# Varying a minibinder against a Thermotoga flagellar protein

The binder covers a surface of the target, a Thermotoga flagellar protein, built mostly from β-strands that mix nonpolar, polar and charged side chains. All structures and outcomes here are computed predictions, and none is a laboratory measurement.

Target: MEYYTELVNAKDVIRPGQNVIVEVSAPEDLEGQYKSSVHDVDFEKRVLTLSMPSFRGRLVPLPRGTRCTVMILDSSAIYVFRTSVLESGRDEDGFPVTKVPFPGRLRKIQRRRFKRIKIFLEGTYRVASRDEPPKRFVTRDFSAGGMLMVVEDILTPEQIIYVTLDLDEDLKLKDHPARVVREAGALETGERMYGVEFLNVPPALERKLVSFVFKKEIEMRNKERSESE

Starting binder, the first running best: DVEEIRFTTENGNTLYIEIKDGIFYVTQTVNGEIRTFSIPVAEAIAEVRRQFFGEDGIDDDVTDEQIALIFIYNLIELIEDN

The predicted pose of the binder on its target:
Amino acid sequence: MEYYTELVNAKDVIRPGQNVIVEVSAPEDLEGQYKSSVHDVDFEKRVLTLSMPSFRGRLVPLPRGTRCTVMILDSSAIYVFRTSVLESGRDEDGFPVTKVPFPGRLRKIQRRRFKRIKIFLEGTYRVASRDEPPKRFVTRDFSAGGMLMVVEDILTPEQIIYVTLDLDEDLKLKDHPARVVREAGALETGERMYGVEFLNVPPALERKLVSFVFKKEIEMRNKERSESE
Amino acid sequence: DVEEIRFTTENGNTLYIEIKDGIFYVTQTVNGEIRTFSIPVAEAIAEVRRQFFGEDGIDDDVTDEQIALIFIYNLIELIEDN
């Protein structure tokens, strides 16, 4: 497994109820790591309302202008940004809160569940209509959990598509549901790149996909070694 | 099979982390100086928990996997800040 980092849109990842760590490095009397949570979020104003940070069980109303690093904890990732405190006080219901601005994009750190390989595979997809003809794609990378697709059409984050891939004699995806999780750029040809995540993968299929990736990685590594000699 | 992070800052500092048998193997280059060290994943987690939650290090709302991600971020921050 490997870890990776990328920038992600804040609106796709911030939700009320997430655990938060607030790290303060200055001034010295406020230095430390504070426990908090996402109380509310305003995406138009880009203001995050945190439960008032606590240090060793004590609420600390961090003053306006306190510089801090905010770490939002998710089940499989963390999202990080640096900011400064706008205010500490109470919300309309009397709940103690601290408000911070946040950027439109956050740094995500995540551990990959599955190895990715750079490979060109050809397949087809449909967006949601039984009458829609399938459209072509090629991959830039592939894993048991998803792939980076090159397509001619515009897709949107959170969109569900159904992918068809013939990977091996006994390994085929047929109209398998996948979710568009990010746009990864556009080519000069007008084609667009999207990261997609496979949905509802049964354990038996997951094992076959993992084995396929390992098999292909070994084949590619052996080809590179023989070409270098 | 290699579990790794590779990261390069704009000023040319680098971080490489490999995980084998529950051990972080860390190589970093800061201003041309190469430093390597290793630490068991469990020990790295315990150290971050001590920093964040005090000597007893207990908070059941934060998982060991989340703490490991914070450890990784702390290493990234170190090479970015130098």
């Amino acid at each position: 497994m490997e870890y990776y980092t990328e920038l992600v849109n804040a609106k796709d990842v911030i939700r009320p109820g997430q655990n938060v760590i607030v790290e303060v490095s200055a001034p010295e009397d406020l230095e430390g790591q504070y426990k908090s949570s996402v109380h509310d979020v305003d995406f138009e104003k880009r203001v995050l309302t945190l439960s008032m940070p606590s240090f060793r069980g004590r609420l600390v109303p961090l003053p306006r202008g306190t510089r801090c690093t905010v770490m939002i904890l998710d089940s499989s990732a963390i999202y990080v940004f640096r900011t400064s405190v706008l205010e500490s006080g109470r919300d309309e219901d009397g709940f103690p809160v601290t408000k911070v601005p946040f950027p439109g994009r956050l740094r995500k750190i995540q551990r990959r569940r599955f190895k990715r390989i750079k490979i060109f595979l050809e397949g087809t997809y449909r967006v949601a209509s039984r009458d829609e003809p399938p459209k072509r794609f090629v991959t830039r990378d592939f894993s048991a959990g998803g792939m980076l697709m090159v397509v001619e059409d515009i897709l949107t984050p959170e969109q569900i598509i159904y992918v068809t891939l013939d990977l091996d004699e006994d390994l085929k995806l047929k109209d398998h549901p996948a979710r568009v999780v990010r746009e990864a750029g556009a080519l000069e040809t007008g084609e667009r790149m999207y990261g997609v995540e496979f949905l509802n993968v049964p354990p038996a299929l997951e094992r076959k996909l993992v084995s396929f990736v390992f098999k292909k990685e070994i084949e590619m590594r052996n080809k590179e070694r023989s070409e270098s000699e | 099979d290699v579990e790794e992070i590779r990261f390069t800052t704009e000023n040319g500092n680098t971080l490489y982390i490999e995980i084998k048998d529950g051990i972080f193997y860390v190589t970093q280059t800061v201003n041309g100086e190469i430093r390597t060290f290793s630490i068991p994943v469990a020990e790295a987690i315990a150290e971050v928990r001590r920093q964040f939650f005090g000597e007893d290090g207990i908070d059941d709302d934060v998982t060991d996997e989340q703490i490991a991600l914070i450890f990784i971020y702390n290493l990234i921050e170190l090479i970015e800040d130098n």

## Step 1

The mutation is Y to E at position 73, in the binder's second helix, where the ring rests on target T69, M71, V80 and I109. Is this variant predicted to bind worse?

No, about equally, so the start remains the running best. E73 loses T69 but forms a salt bridge with target R107, while binder E77 hydrogen-bonds to T69. These gains may offset losing the ring and binder D61's polar contacts.

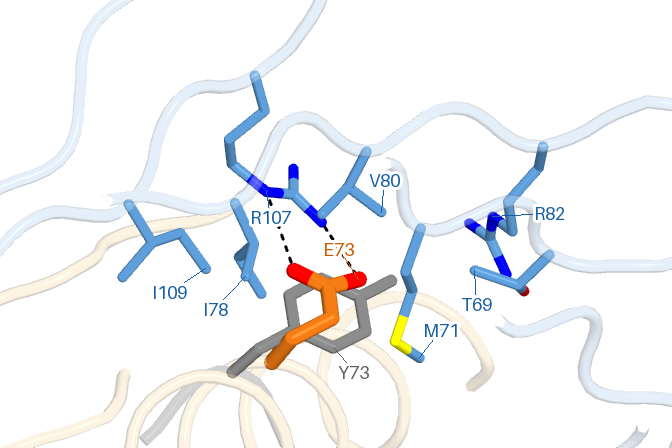
Y (gray) to E (orange) at position 73, with target T69, M71, V80, R107 and I109 in blue. Here and below, any dashes link polar atoms that lie close in one sampled model; the discussion ignores those that don't recur across predictions.

## Step 2

Binder D1 only grazes target K115. Should we expect D to Y at position 1 to leave binding intact, or change it?

Predicted binding stays intact, and D1 is retained. The ring settles against K115, but this contact at the chain's tip apparently adds little.

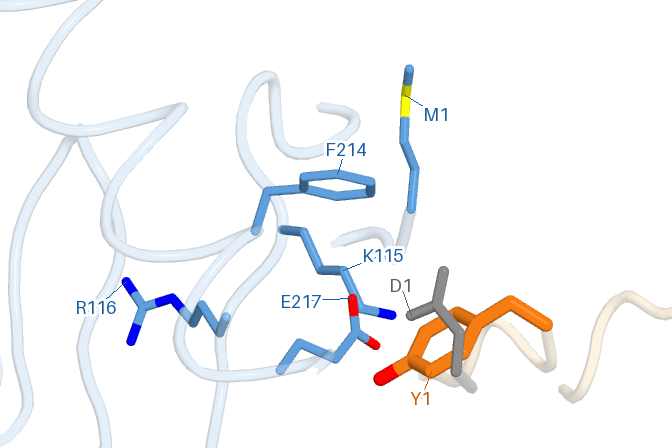
D to Y at position 1, with target K115, R116 and F214.

## Step 3

D to E at position 1 lengthens the acid that brushes target K115. Should this count as a gain-of-binding mutation?

No, the prediction is neutral, and D1 stays. E1 finds no lasting partner, perhaps because the chain end is mobile.

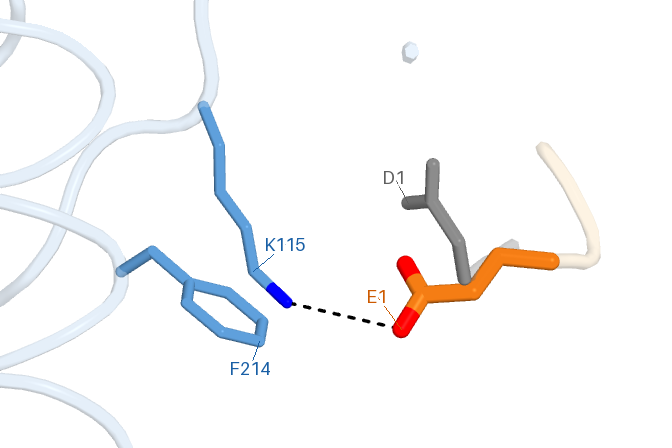
D to E at position 1, with target K115 and F214.

## Step 4

Binder I72, in the second helix, touches target Y3 and I109. Does I to H at position 72 leave binding better or worse than the running best?

Neither; modelled binding is about equal, and I72 stays. Histidine keeps Y3 and loses I109, suggesting that the latter contact is dispensable here.

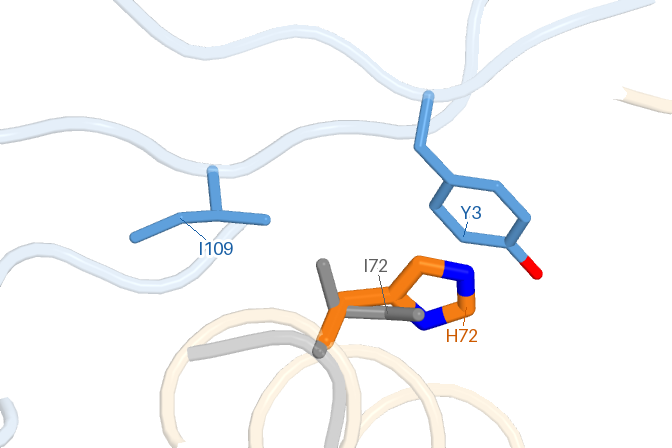
I to H at position 72, with target Y3 and I109.

## Step 5

In the binder's first strand, I5 leans on target Y3. Does I to F at position 5 make the binder stickier?

Yes, it is predicted to be stickier and becomes the running best. F5 spans target Y3, Y4 and T5, and binder F7 now reaches target R107. The broad ring probably covers this target strand more fully.

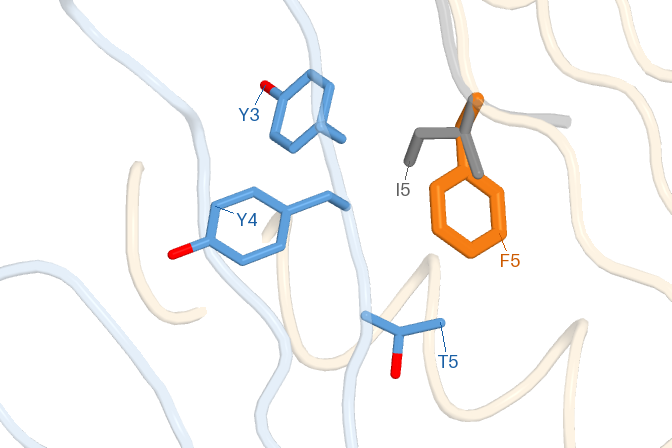
I to F at position 5, with target Y3, Y4 and T5.

## Step 6

Binder L69, in the second helix, nestles among target Y3, A77, I78, I109 and Q110. In which direction does L to I at position 69 push binding?

Downward, in the prediction, so L69 stays. Isoleucine loses A77 and Q110. It matches leucine in size but branches nearer the backbone, so shape is the likely problem.

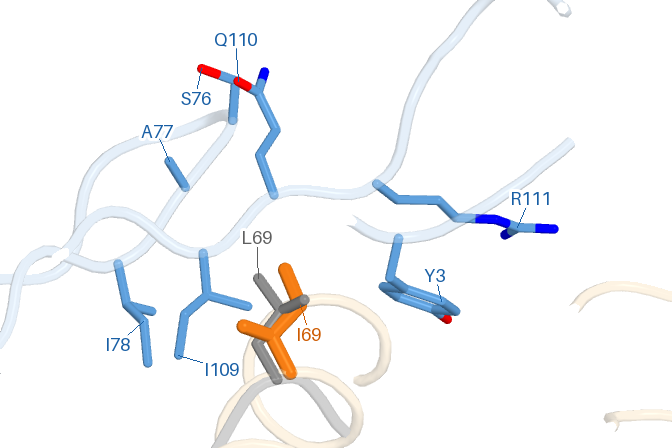
L to I at position 69, with target Y3, A77, I78, I109 and Q110.

## Step 7

Binder E4, in the first strand, shares a backbone hydrogen bond with target Y3. Is E to T at position 4 expected to weaken binding?

No, it comes out about equal, and E4 stays. T4 keeps that bond and adds another to the backbone of target M1. Such pairing may depend little on the side chain.

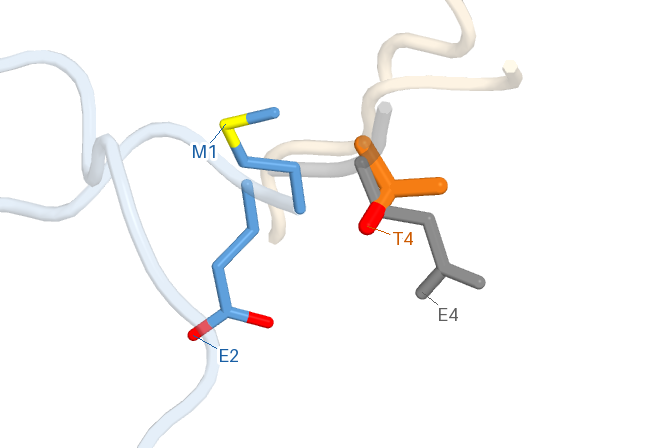
E to T at position 4, with target M1 and E2.

## Step 8

Binder Y73 now touches target T69, M71, V80, R107 and I109. Should Y to Q at position 73 preserve binding, or change it?

Computed binding is preserved, and the running best is unchanged. Q73 keeps M71, V80 and I109, while binder E77 hydrogen-bonds to T69, possibly compensating for the lost packing.

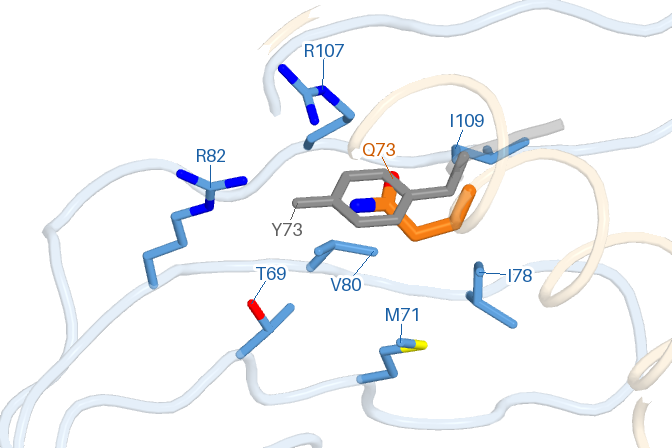
Y to Q at position 73, with target T69, M71, V80, R107 and I109.

## Step 9

L to V at position 69 shortens the side chain lying among target Y3, A77, I78, I109 and Q110. Is this a gain-of-binding mutation?

No, predicted binding falls sharply, and L69 stays. Valine loses only A77, and binder I70 picks up I78. That hardly explains so large a drop, though valine may fill the space too loosely.

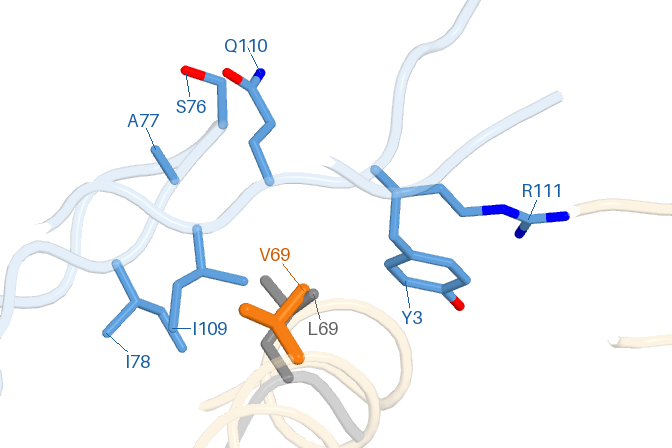
L to V at position 69, with target Y3, A77, I78 and I109.

## Step 10

In the binder's first helix, F52 lies against target I21, Q33 and M71. Does F to I at position 52 leave binding better or worse?

Better, by prediction, and I52 joins F5 in the running best. It keeps I21 and Q33 but releases M71. Binder E3, V62 and I70 gain contacts with target Y3, N19 and L73, respectively, while a few others lapse. A smaller nonpolar group may let the binder seat more comfortably.

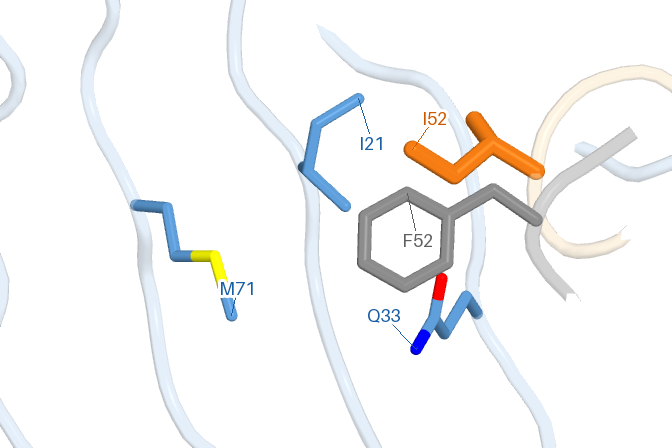
F to I at position 52, with target I21, Q33 and M71.

## Step 11

L to F at position 69 puts a ring where leucine meets target Y3, A77, I78, I109 and Q110. Does the binder become stickier?

No, it is modelled as less sticky, so L69 stays. F69 keeps all those partners and adds target S76 and R111. Touching more need not mean fitting better, and the ring may crowd the site.

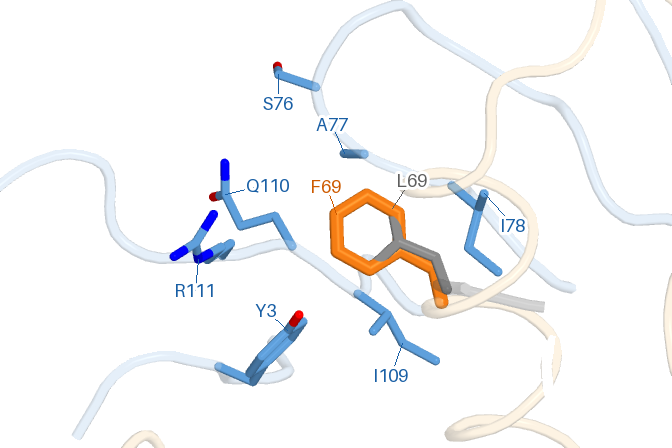
L to F at position 69, with target Y3, S76, I78 and R111.

## Step 12

E to T at position 4 returns, now alongside binder I52, with E4 still bonded to the backbone of target Y3. Which way does it push binding?

Nowhere; predicted binding stays put, and E4 remains. The backbone bond to target M1 reappears and binder V62 loses target N19, apparently with little net effect.

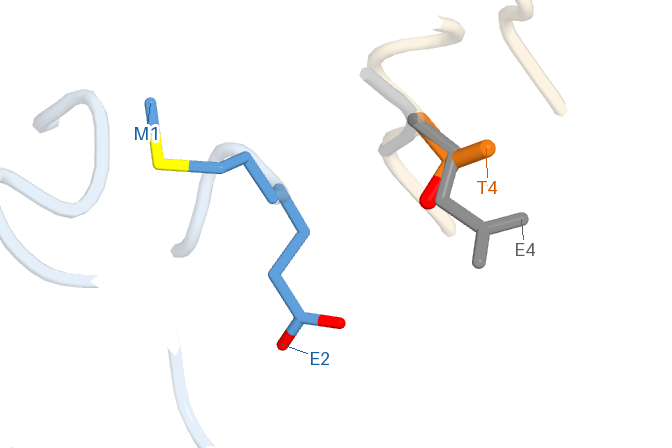
E to T at position 4, with target M1 and E2.

## Step 13

L to W at position 69 places the largest side chain among leucine's neighbours, target Y3, A77, I78, I109 and Q110. Is this variant predicted to bind worse?

Yes, far worse, and L69 stays. W69 trades Y3 and I109 for target S76 and R111. The binder shifts, and its E4 loses the backbone bond to Y3. The bulky ring probably levers the first strand out of place.

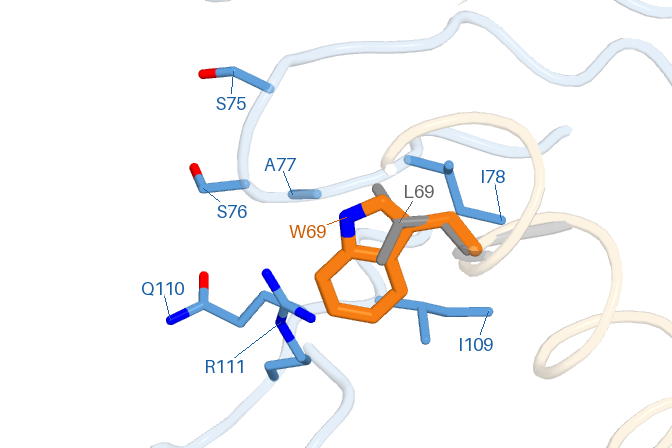
L to W at position 69, with the old binder overlaid on the new pose and target S76, I109 and R111.

## Step 14

With I52 in place, binder Y73 rests on target T69, M71, V80 and I109. Should we expect Y to Q at position 73 to leave binding intact, or change it?

Predicted binding changes for the better, and Q73 enters the running best. As in step 8, it keeps M71, V80 and I109 while binder E77 bonds to T69. This time binder N74 also hydrogen-bonds to target Q33, and binder F7 regains target R107. The two backgrounds differ only at position 52, so perhaps isoleucine leaves Q33 more accessible.

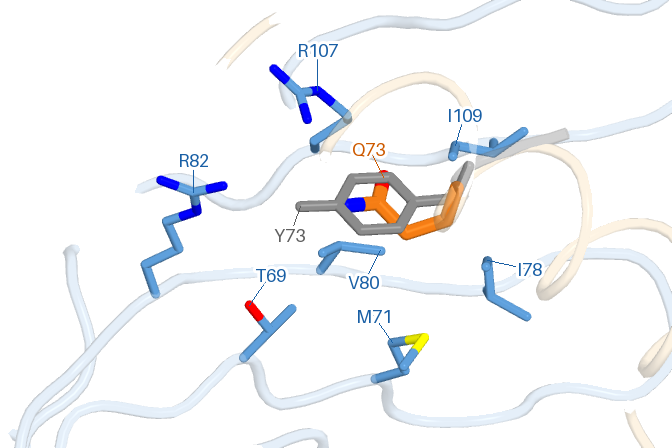
Y to Q at position 73, with target T69, M71, V80 and I109.

## Step 15

Binder I52 sits against target I21 and Q33. Should I to S at position 52 count as a gain-of-binding mutation?

No, computed binding drops steeply, and I52 stays. Serine hydrogen-bonds to Q33 but leaves I21 to binder F53, and binder D61 loses its bond to target N19. A small polar group seemingly cannot replace the nonpolar cover.

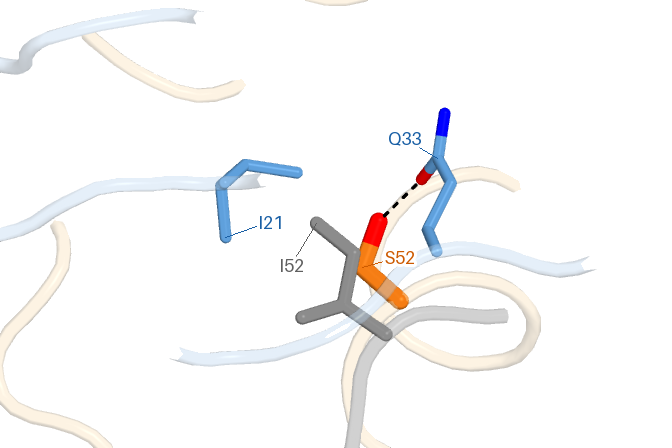
I to S at position 52, with target I21 and Q33.

## Step 16

Binder Q51, in the first helix, skims target Q33 and F55. Does Q to L at position 51 leave binding better or worse than the running best?

Neither; predicted binding is about equal, and Q51 stays. Leucine makes the same glancing contacts, probably too faint to matter.

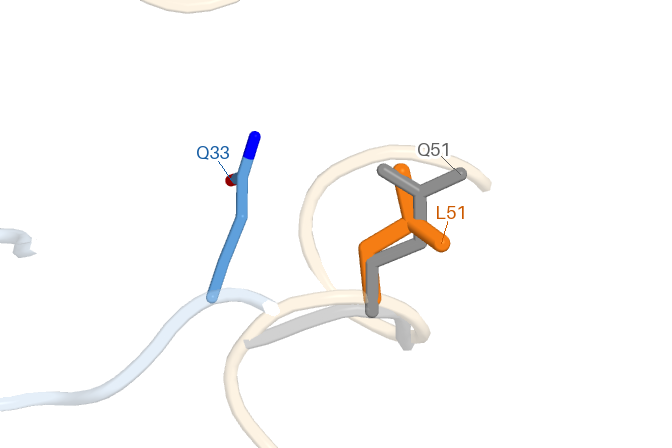
Q to L at position 51, with target Q33.

## What the target wants

The best design carries I to F at position 5, F to I at position 52 and Y to Q at position 73. It is predicted to bind far better than the start, with a confidently modelled interface.

Final binder: DVEEFRFTTENGNTLYIEIKDGIFYVTQTVNGEIRTFSIPVAEAIAEVRRQIFGEDGIDDDVTDEQIALIFIQNLIELIEDN

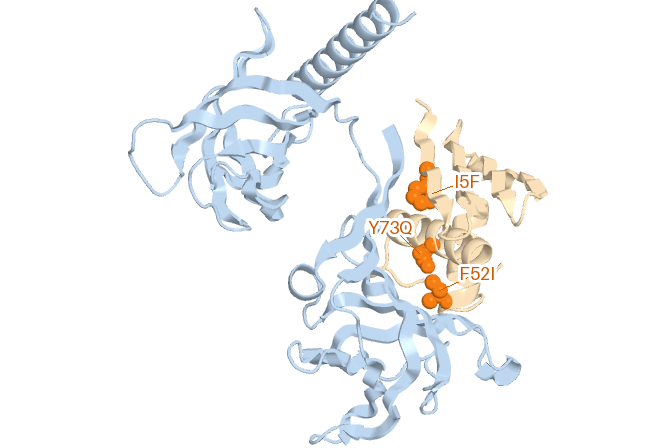
The final complex, with the target pale blue, the binder pale orange and the mutated side chains as orange spheres.

The predictions favor leucine at binder position 69, among target Y3, A77, I78, I109 and Q110. They favor phenylalanine at 5, along target Y3 to T5, and a medium-sized nonpolar residue, isoleucine, at 52 over target I21. Glutamine is preferred at 73 once I52 is present.

Binder E3, D59 and E80 form salt bridges with target R111, K35 and R107, respectively, as binder E77 and D81 do with target R82, though no step tests them. Positions 1, 4, 51 and 72 tolerate the mutations tried. The predictions argue against β-branched or aromatic residues at 69 and against a small polar residue such as serine at 52.